Variants of a minibinder against a Hymenobacter OmpA-like domain-containing protein

The target was an OmpA-like domain-containing protein from Hymenobacter: MKTLQKLRWALLLAFFLPLGAQAQLGLLWRVEDKLADKAAQKIVNKLDKKAEAAIERQVAEASTGYYSTLLADGKIICHGIQFEPGTATITAESQPVINALVNVLADNPDLRIRIEGHTALEGDAATNLKLSQRQAETVRVALVRGGVDAARLTTKGLGETHPLDPDTANGLDSLNQRLELVRL

The starting minibinder had 63 residues: MTEDEKDLKELKKLFKTVISKAGLDLDNIVVPIAKSTLKKYGVKSAIKAMKILLKVVERRNAQ

Predicted starting complex, target first:
């Protein structure tokens, strides 16, 4: 069955349920740790109030364990540090994320981190490799200026060689543009 | 520009705005929602998801 056909059937079924039953079919049906799929299904069903409530619950749940993931999983994937287009210049909007990283590293003095730069798949691979190295180094410098000991930080530009999602057909290649903070 | 190209450009702009405002705390929610809605349900659904996320993130940041 085609994905589009499954979507049409899901929308039809949602409209046949009583309003109370629709509310009960919200994000709380499953204990499964795939909150993104539950939120996506609610958005597709065009029940905007339910989708907003489901996302608000995900936001509330997420804010309780973010940095423990670094300790448990060995890395963080970070899209919140952004650069002016085609440059290694960190945007002003990224400064709060930089400050948060400084605080994590200050609170956990034994952490040693490799900052990995990753780019979107668009563009020239050799250019992206060099750009990603410069981007990682700029972040390292910003953390050192925030008080982090330079010896705790290394950098590596990986360009487009390790995409989160190699499928570019859907146009979200920008998800591949990110930093990864890998615990050493 | 085709309708699909316009939608992809809008999605990319919305995603960057949402992720910038989400910060380190919420990156792990925004990215999976964007990826899942786009892959499973298409670009118009992903745009809607990002608009909802933007509203939620802005409300949280105002608190």
């Amino acid at each position: 069955m085609k994905t589009l056909q499954k979507l049409r059937w899901a929308l039809l079924l949602a409209f046949f349920l009583p309003l109370g039953a629709q509310a009960q079919l919200g994000l709380l049906w499953r204990v499964e740790d795939k909150l993104a799929d539950k939120a996506a299904q609610k958005i597709v069903n065009k029940l905007d109030k339910k989708a907003e409530a489901a996302i608000e619950r995900q936001v509330a749940e997420a804010s309780t364990g973010y940095y423990s993931t670094l300790l448990a999983d060995g890395k963080i994937i970070c899209h919140g540090i952004q650069f002016e287009p085609g440059t290694a210049t960190i945007t002003a909007e990224s400064q709060p994320v930089i400050n948060a990283l400084v605080n994590v590293l200050a609170d956990n003095p034994d952490l040693r981190i490799r900052i990995e730069g990753h780019t979107a798949l668009e563009g020239d691979a050799a250019t992206n490799l060099k750009l990603s190295q410069r981007q990682a180094e700029t972040v390292r410098v910003a953390l050192v200026r925030g008080g982090v000991d330079a010896a705790r930080l290394t950098t590596k530009g990986l360009g487009e060689t390790h995409p989160l999602d190699p499928d570019t057909a859907n146009g979200l290649d920008s998800l591949n543009q990110r930093l990864e903070l890998v615990r050493l | 520009m085709t309708e699909d190209e316009k939608d992809l450009k809008e999605l990319k702009k919305l995603f960057k705005t949402v992720i910038s405002k989400a910060g380190l705390d919420l990156d792990n929610i925004v990215v999976p929602i964007a990826k899942s809605t786009l892959k499973k349900y298409g670009v118009k659904s992903a745009i809607k998801a990002m608009k909802i996320l933007l509203k939620v993130v802005e409300r949280r940041n105002a608190q």

All structures and binding outcomes here were computed, and none was measured.

The first change, L24A, reduced predicted target engagement relative to the starting design, which served as the reference. It trimmed a leucine in the loop between the binder's first two helices. Neither design could be placed reliably on the target, so lost hydrophobic surface was only a possible explanation.

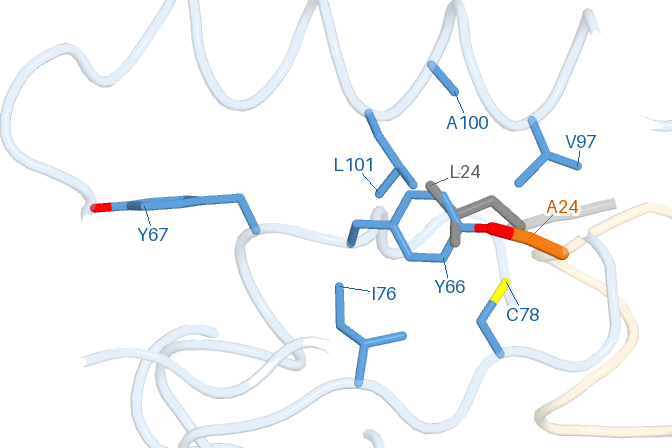
Binder change L24A near target Y67, C78, V97 and L101, with the old side chain gray, the new one orange and target residues blue. The close-ups each come from a single predicted structure, whose polar contacts are dashed; the description keeps to bonds found in a majority of the models.

For the G23F variant, predicted affinity fell. Glycine allows backbone angles that phenylalanine disfavors, so the change may have strained the same loop, although there was no dependable complex in which to check.

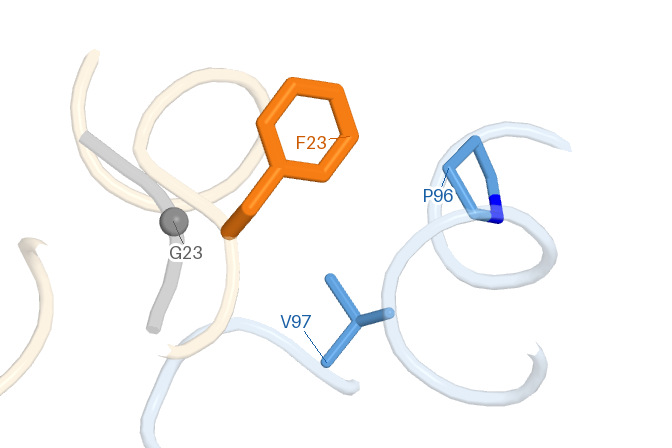
Binder change G23F with target P96 and V97.

After K12G and I19R together, binding was predicted to weaken. Both lay in the binder's first helix, where glycine could have loosened the fold and arginine put a charge in place of a hydrophobic group. The docking remained uncertain, and their effects could not be separated.

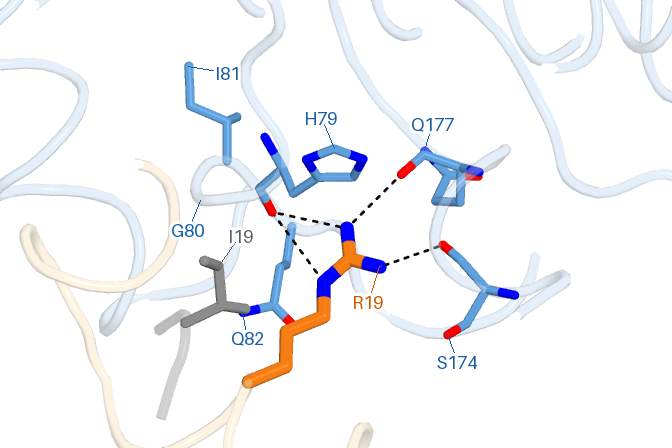
Binder change I19R with target H79, G80 and Q82.

Pairing K39L with R60P was affinity-reducing in the calculations. It removed positive charges from the binder's second and third helices, and proline may have disrupted the end of the third. No trustworthy contacts were available to say which mattered.

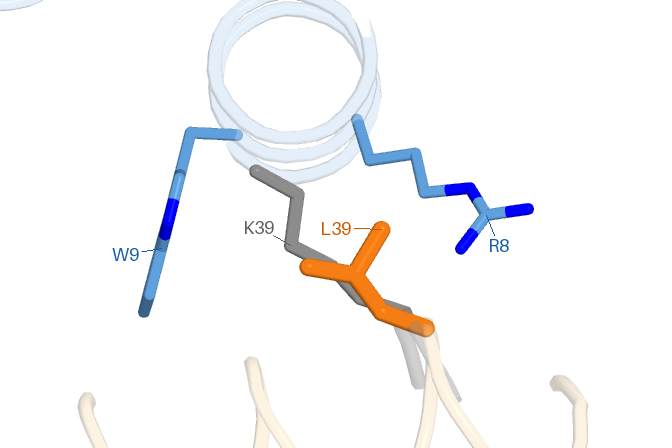
Binder change K39L with target R8 and W9, the old binder superposed on the new pose.

The combined effect of L38E and A49V was poorer predicted engagement. The binder's second helix exchanged a leucine for an acid, and its third took on a β-branched residue less suited to helices than alanine. Either could have been costly, but the binding mode was unresolved.

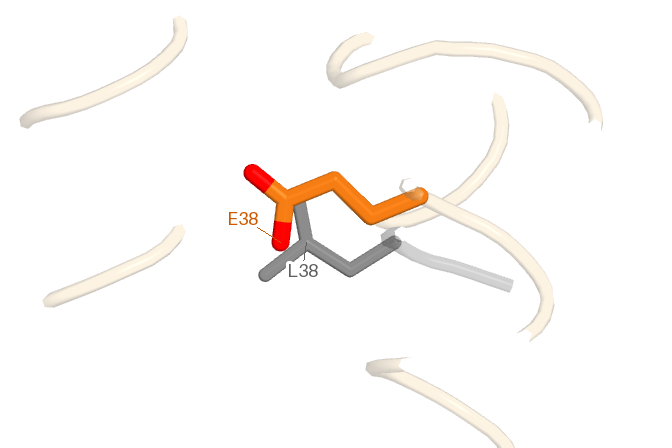
Binder change L38E, the old binder superposed on the new pose, with no target residue near enough to draw.

With R59N, computed affinity stayed about level, and the reference was kept. A long cation near the end of the binder's third helix became a short, neutral amide, without giving the binder a definite position on the target.

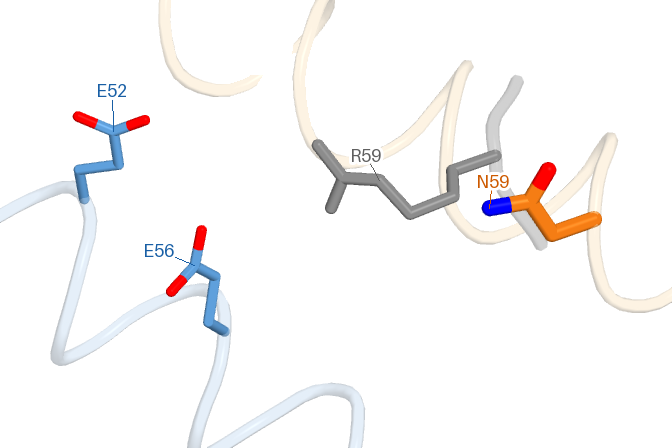
Binder change R59N with target E52 and E56.

Binding after L38W and L53F was predicted to be essentially unchanged, and neither was carried forward. Both leucines, in the binder's second and third helices, became larger aromatics. Keeping hydrophobic character may have made this tolerable, though the interface stayed undefined.

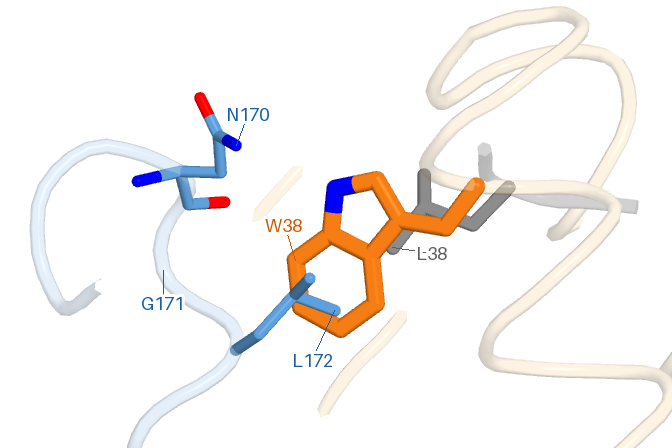
Binder change L38W with target N170, G171 and L172.

V56R was modelled as an affinity-reducing change. As a lone substitution, it suggested that this position in the binder's third helix preferred a compact hydrophobic side chain to a long, charged one. Neither model was secure enough to identify a partner.

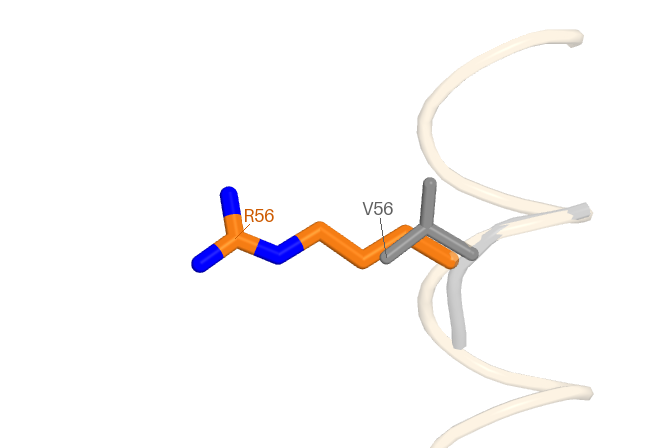
Binder change V56R, the old binder superposed on the new pose, with no target residue within drawing range.

K55R left predicted engagement comparable to the reference and was not retained. Both side chains are long and positive, which fitted a neutral result in the binder's third helix, although the placement was again ambiguous.

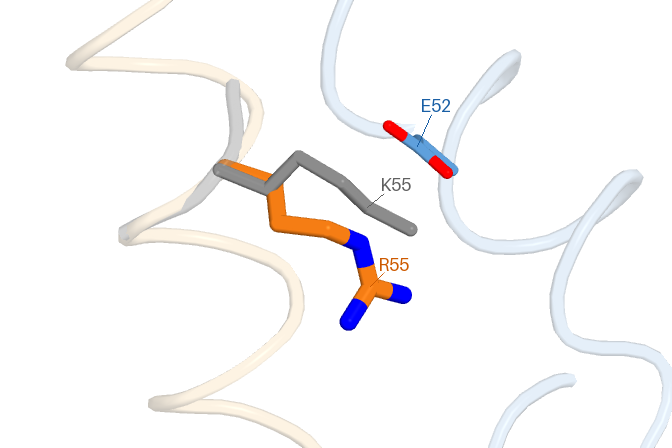
Binder change K55R with target E52.

For the variant carrying L24W and N28W, expected affinity dropped. Bulky rings entered the binder's first loop and the start of its second helix. Crowding was plausible, but without a settled complex I could not blame either tryptophan.

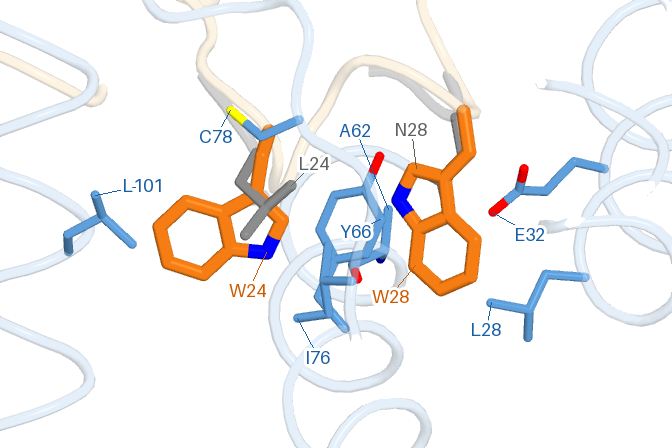
Binder changes L24W and N28W with target E32, Y66, C78 and L101, the old binder superposed on the new pose.

Following L26Y and L38K, modelled binding appeared weaker. A loop leucine in the binder became a more polar aromatic, and position 38 became positive. Both variants with a charge at 38 had now fared worse, whereas the one with tryptophan had held level. That hinted at a hydrophobic preference, but each carried a second change and none docked convincingly.

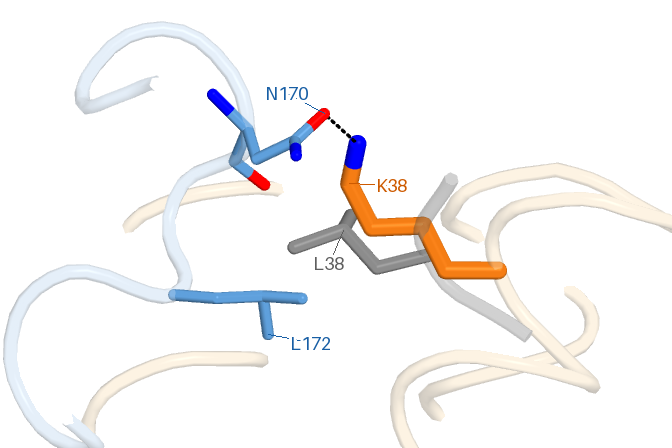
Binder change L38K with target N170 and L172.

S20Q with N28V counted as affinity-reducing in the prediction. The first lengthened a small polar side chain in the binder's first helix, and the second removed a hydrogen-bonding amide from the next helix. The models offered no firm contacts to explain the loss.

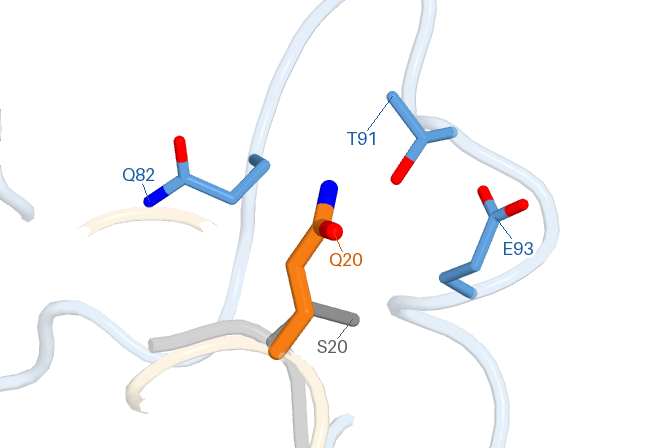
Binder change S20Q with target Q82, T91 and E93.

Together, I33A and R59F lowered computed engagement, leaving the starting design as the reference. The binder lost hydrophobic bulk from its second helix and a charge from its third. With its orientation undetermined, the cause remained open.

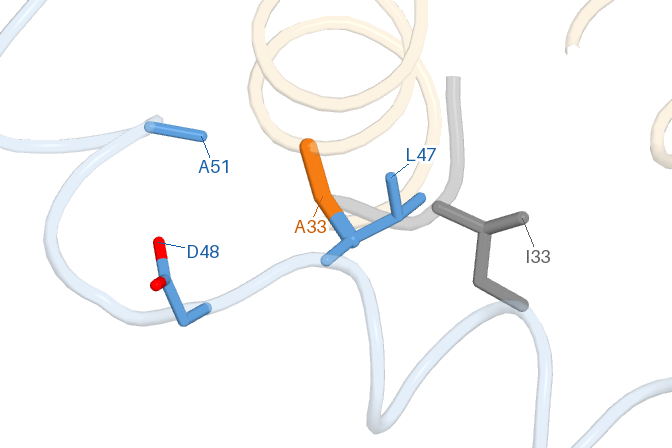
Binder change I33A with target L47, D48 and A51, the old binder superposed on the new pose.

For the K16S and D27E variant, predicted affinity rose, and it became the reference. Where the starting design had offered no reliable contacts, there was now a defined complex. Binder S16, in the first helix, hydrogen-bonded to target Q82. Binder E27, early in the second helix, lay against target I77, C78 and H79 and hydrogen-bonded to both the backbone and side chain of H79. A small hydroxyl may have fitted beside Q82 better than lysine, and glutamate's extra methylene may have eased packing along the target strand. Because the changes came together, neither could take sole credit.

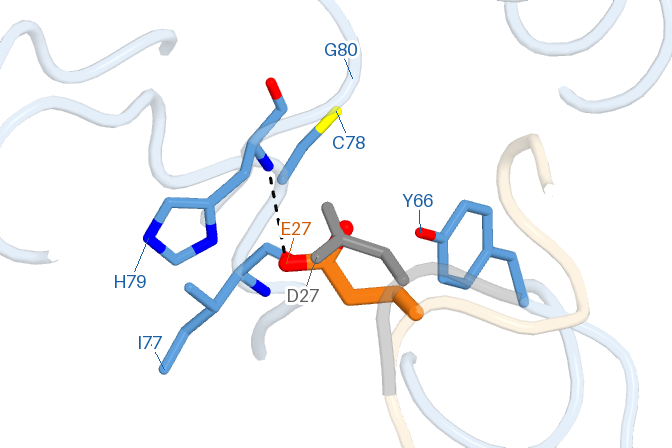
Binder change D27E with target I77, C78 and H79.

Binding after S16K and E27Q was predicted to be far weaker, so S16 and E27 stayed. The binder no longer had a definite placement, and its hydrogen bonds to target Q82 and H79 could not be assigned. Restoring lysine may have obstructed the approach to Q82. Alternatively, H79 may have needed a carboxylate partner, since glutamine kept glutamate's length but lacked its charge.

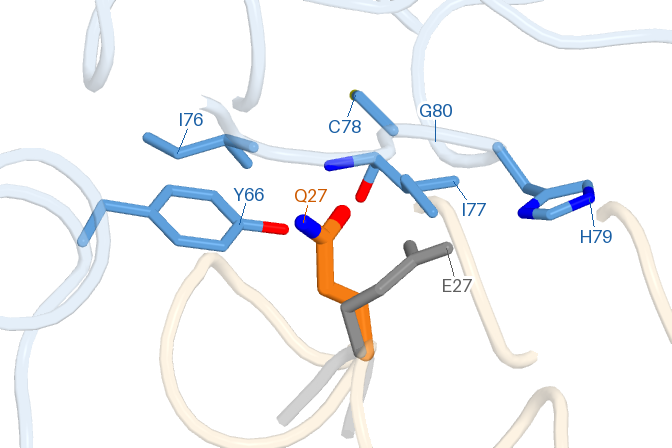
Binder change E27Q with target Y66, I77, C78 and H79, the variant superposed on the earlier design's pose.

In the modelled complex, I19V was a strongly affinity-enhancing change, and it joined S16 and E27 in the new reference. Binder I19, in the first helix, had rested against target H79 and G80. Valine kept both contacts and added Q82. Nearby, binder S16 gained packing against Q82 and binder S20 gained a hydrogen bond to the G80 backbone. Farther away, binder Y41 met target Q41, while binder K35 lost its packing against target D165. I inferred that removing one carbon let the first helix sit more snugly on this target loop while preserving a hydrophobic contact.

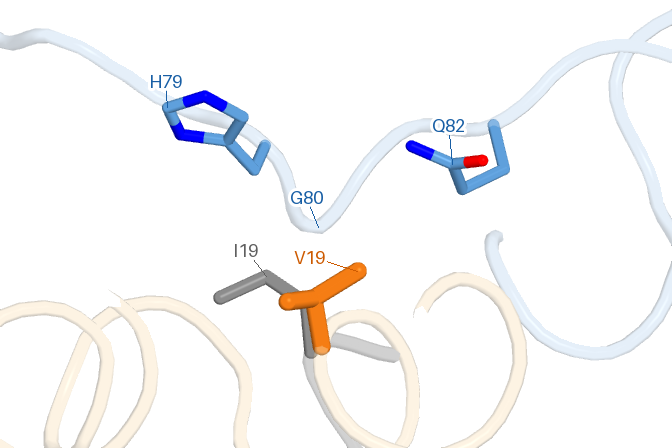
Binder change I19V with target H79, G80 and Q82.

The effect of K12Q with E27D was a large reduction in predicted engagement, and both were rejected. Binder K12 had formed a salt bridge with target E122, whereas Q12 found no lasting partner. Binder D27 preserved the glutamate's packing against target C78 and H79 and its hydrogen bonds to H79. Elsewhere, binder V19 lost contact with target Q82 and binder N28 lost its hydrogen bond to target Y66, while binder K35 and K39 gained packing against target D165 and D167, respectively. The missing salt bridge was the most visible explanation, but the shorter acid could also have shifted the binder.

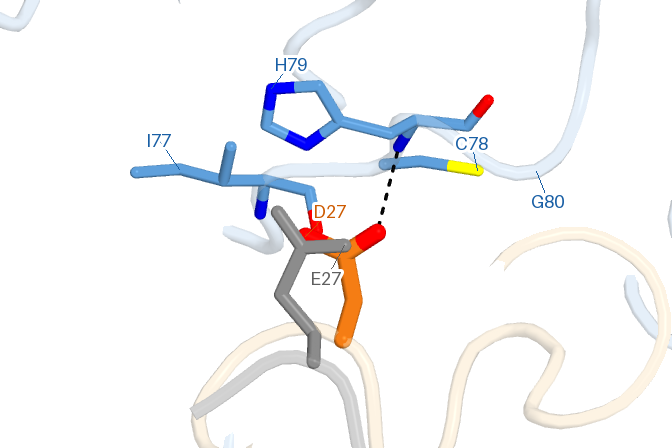
Binder change E27D with target I77, C78, H79 and G80.

The best design overall carried K16S, I19V and D27E, with a confidently modelled interface and far better predicted binding than the start: MTEDEKDLKELKKLFSTVVSKAGLDLENIVVPIAKSTLKKYGVKSAIKAMKILLKVVERRNAQ

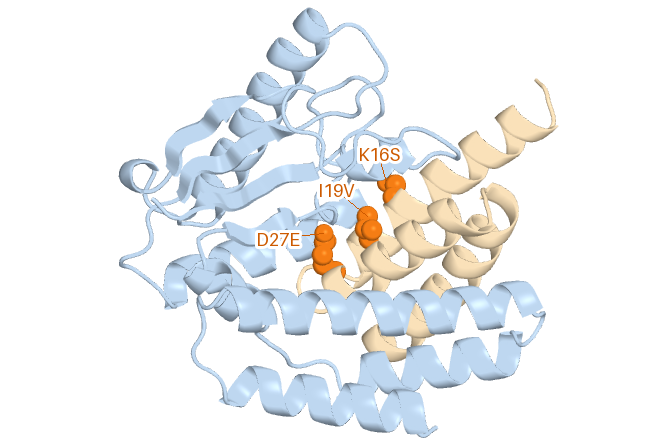
The final complex, with the target pale blue, the binder pale orange and the side chains from K16S, I19V and D27E as orange spheres.

The predictions favored, most clearly, a close fit to the target loop from H79 to Q82. On the binder, that meant valine at 19, the only improvement isolated by a single change, supported by small hydroxyl side chains at 16 and 20 and glutamate at 27.

The favored complex also used hydrophobic side chains, which offered a possible explanation for earlier losses. Binder L24 sat among target Y67, C78, V97, A100 and L101, where alanine was probably too small and tryptophan perhaps too large. Binder I33 and V56 both met the target helix around I55, and binder L38 lay against target N170 and L172. Around these patches, binder cations paired with target acids: K12 with E122, K21 with E93, K35 and K39 with D165, K40 with D37, K48 with D48, and K55 and R59 with E52. R59N had been tolerated, though only in a poorly placed binder.

The predictions thus favored keeping glycine at binder position 23, medium-sized hydrophobic residues at 24 and 56, and probably hydrophobic ones at 33 and 38. They argued directly against phenylalanine at 23, alanine at 24 and arginine at 56. Less certainly, because the evidence came from paired changes, they argued against losing the lysine at 12, restoring lysine at 16, shortening or neutralizing E27, and placing a charge at 19 or 38.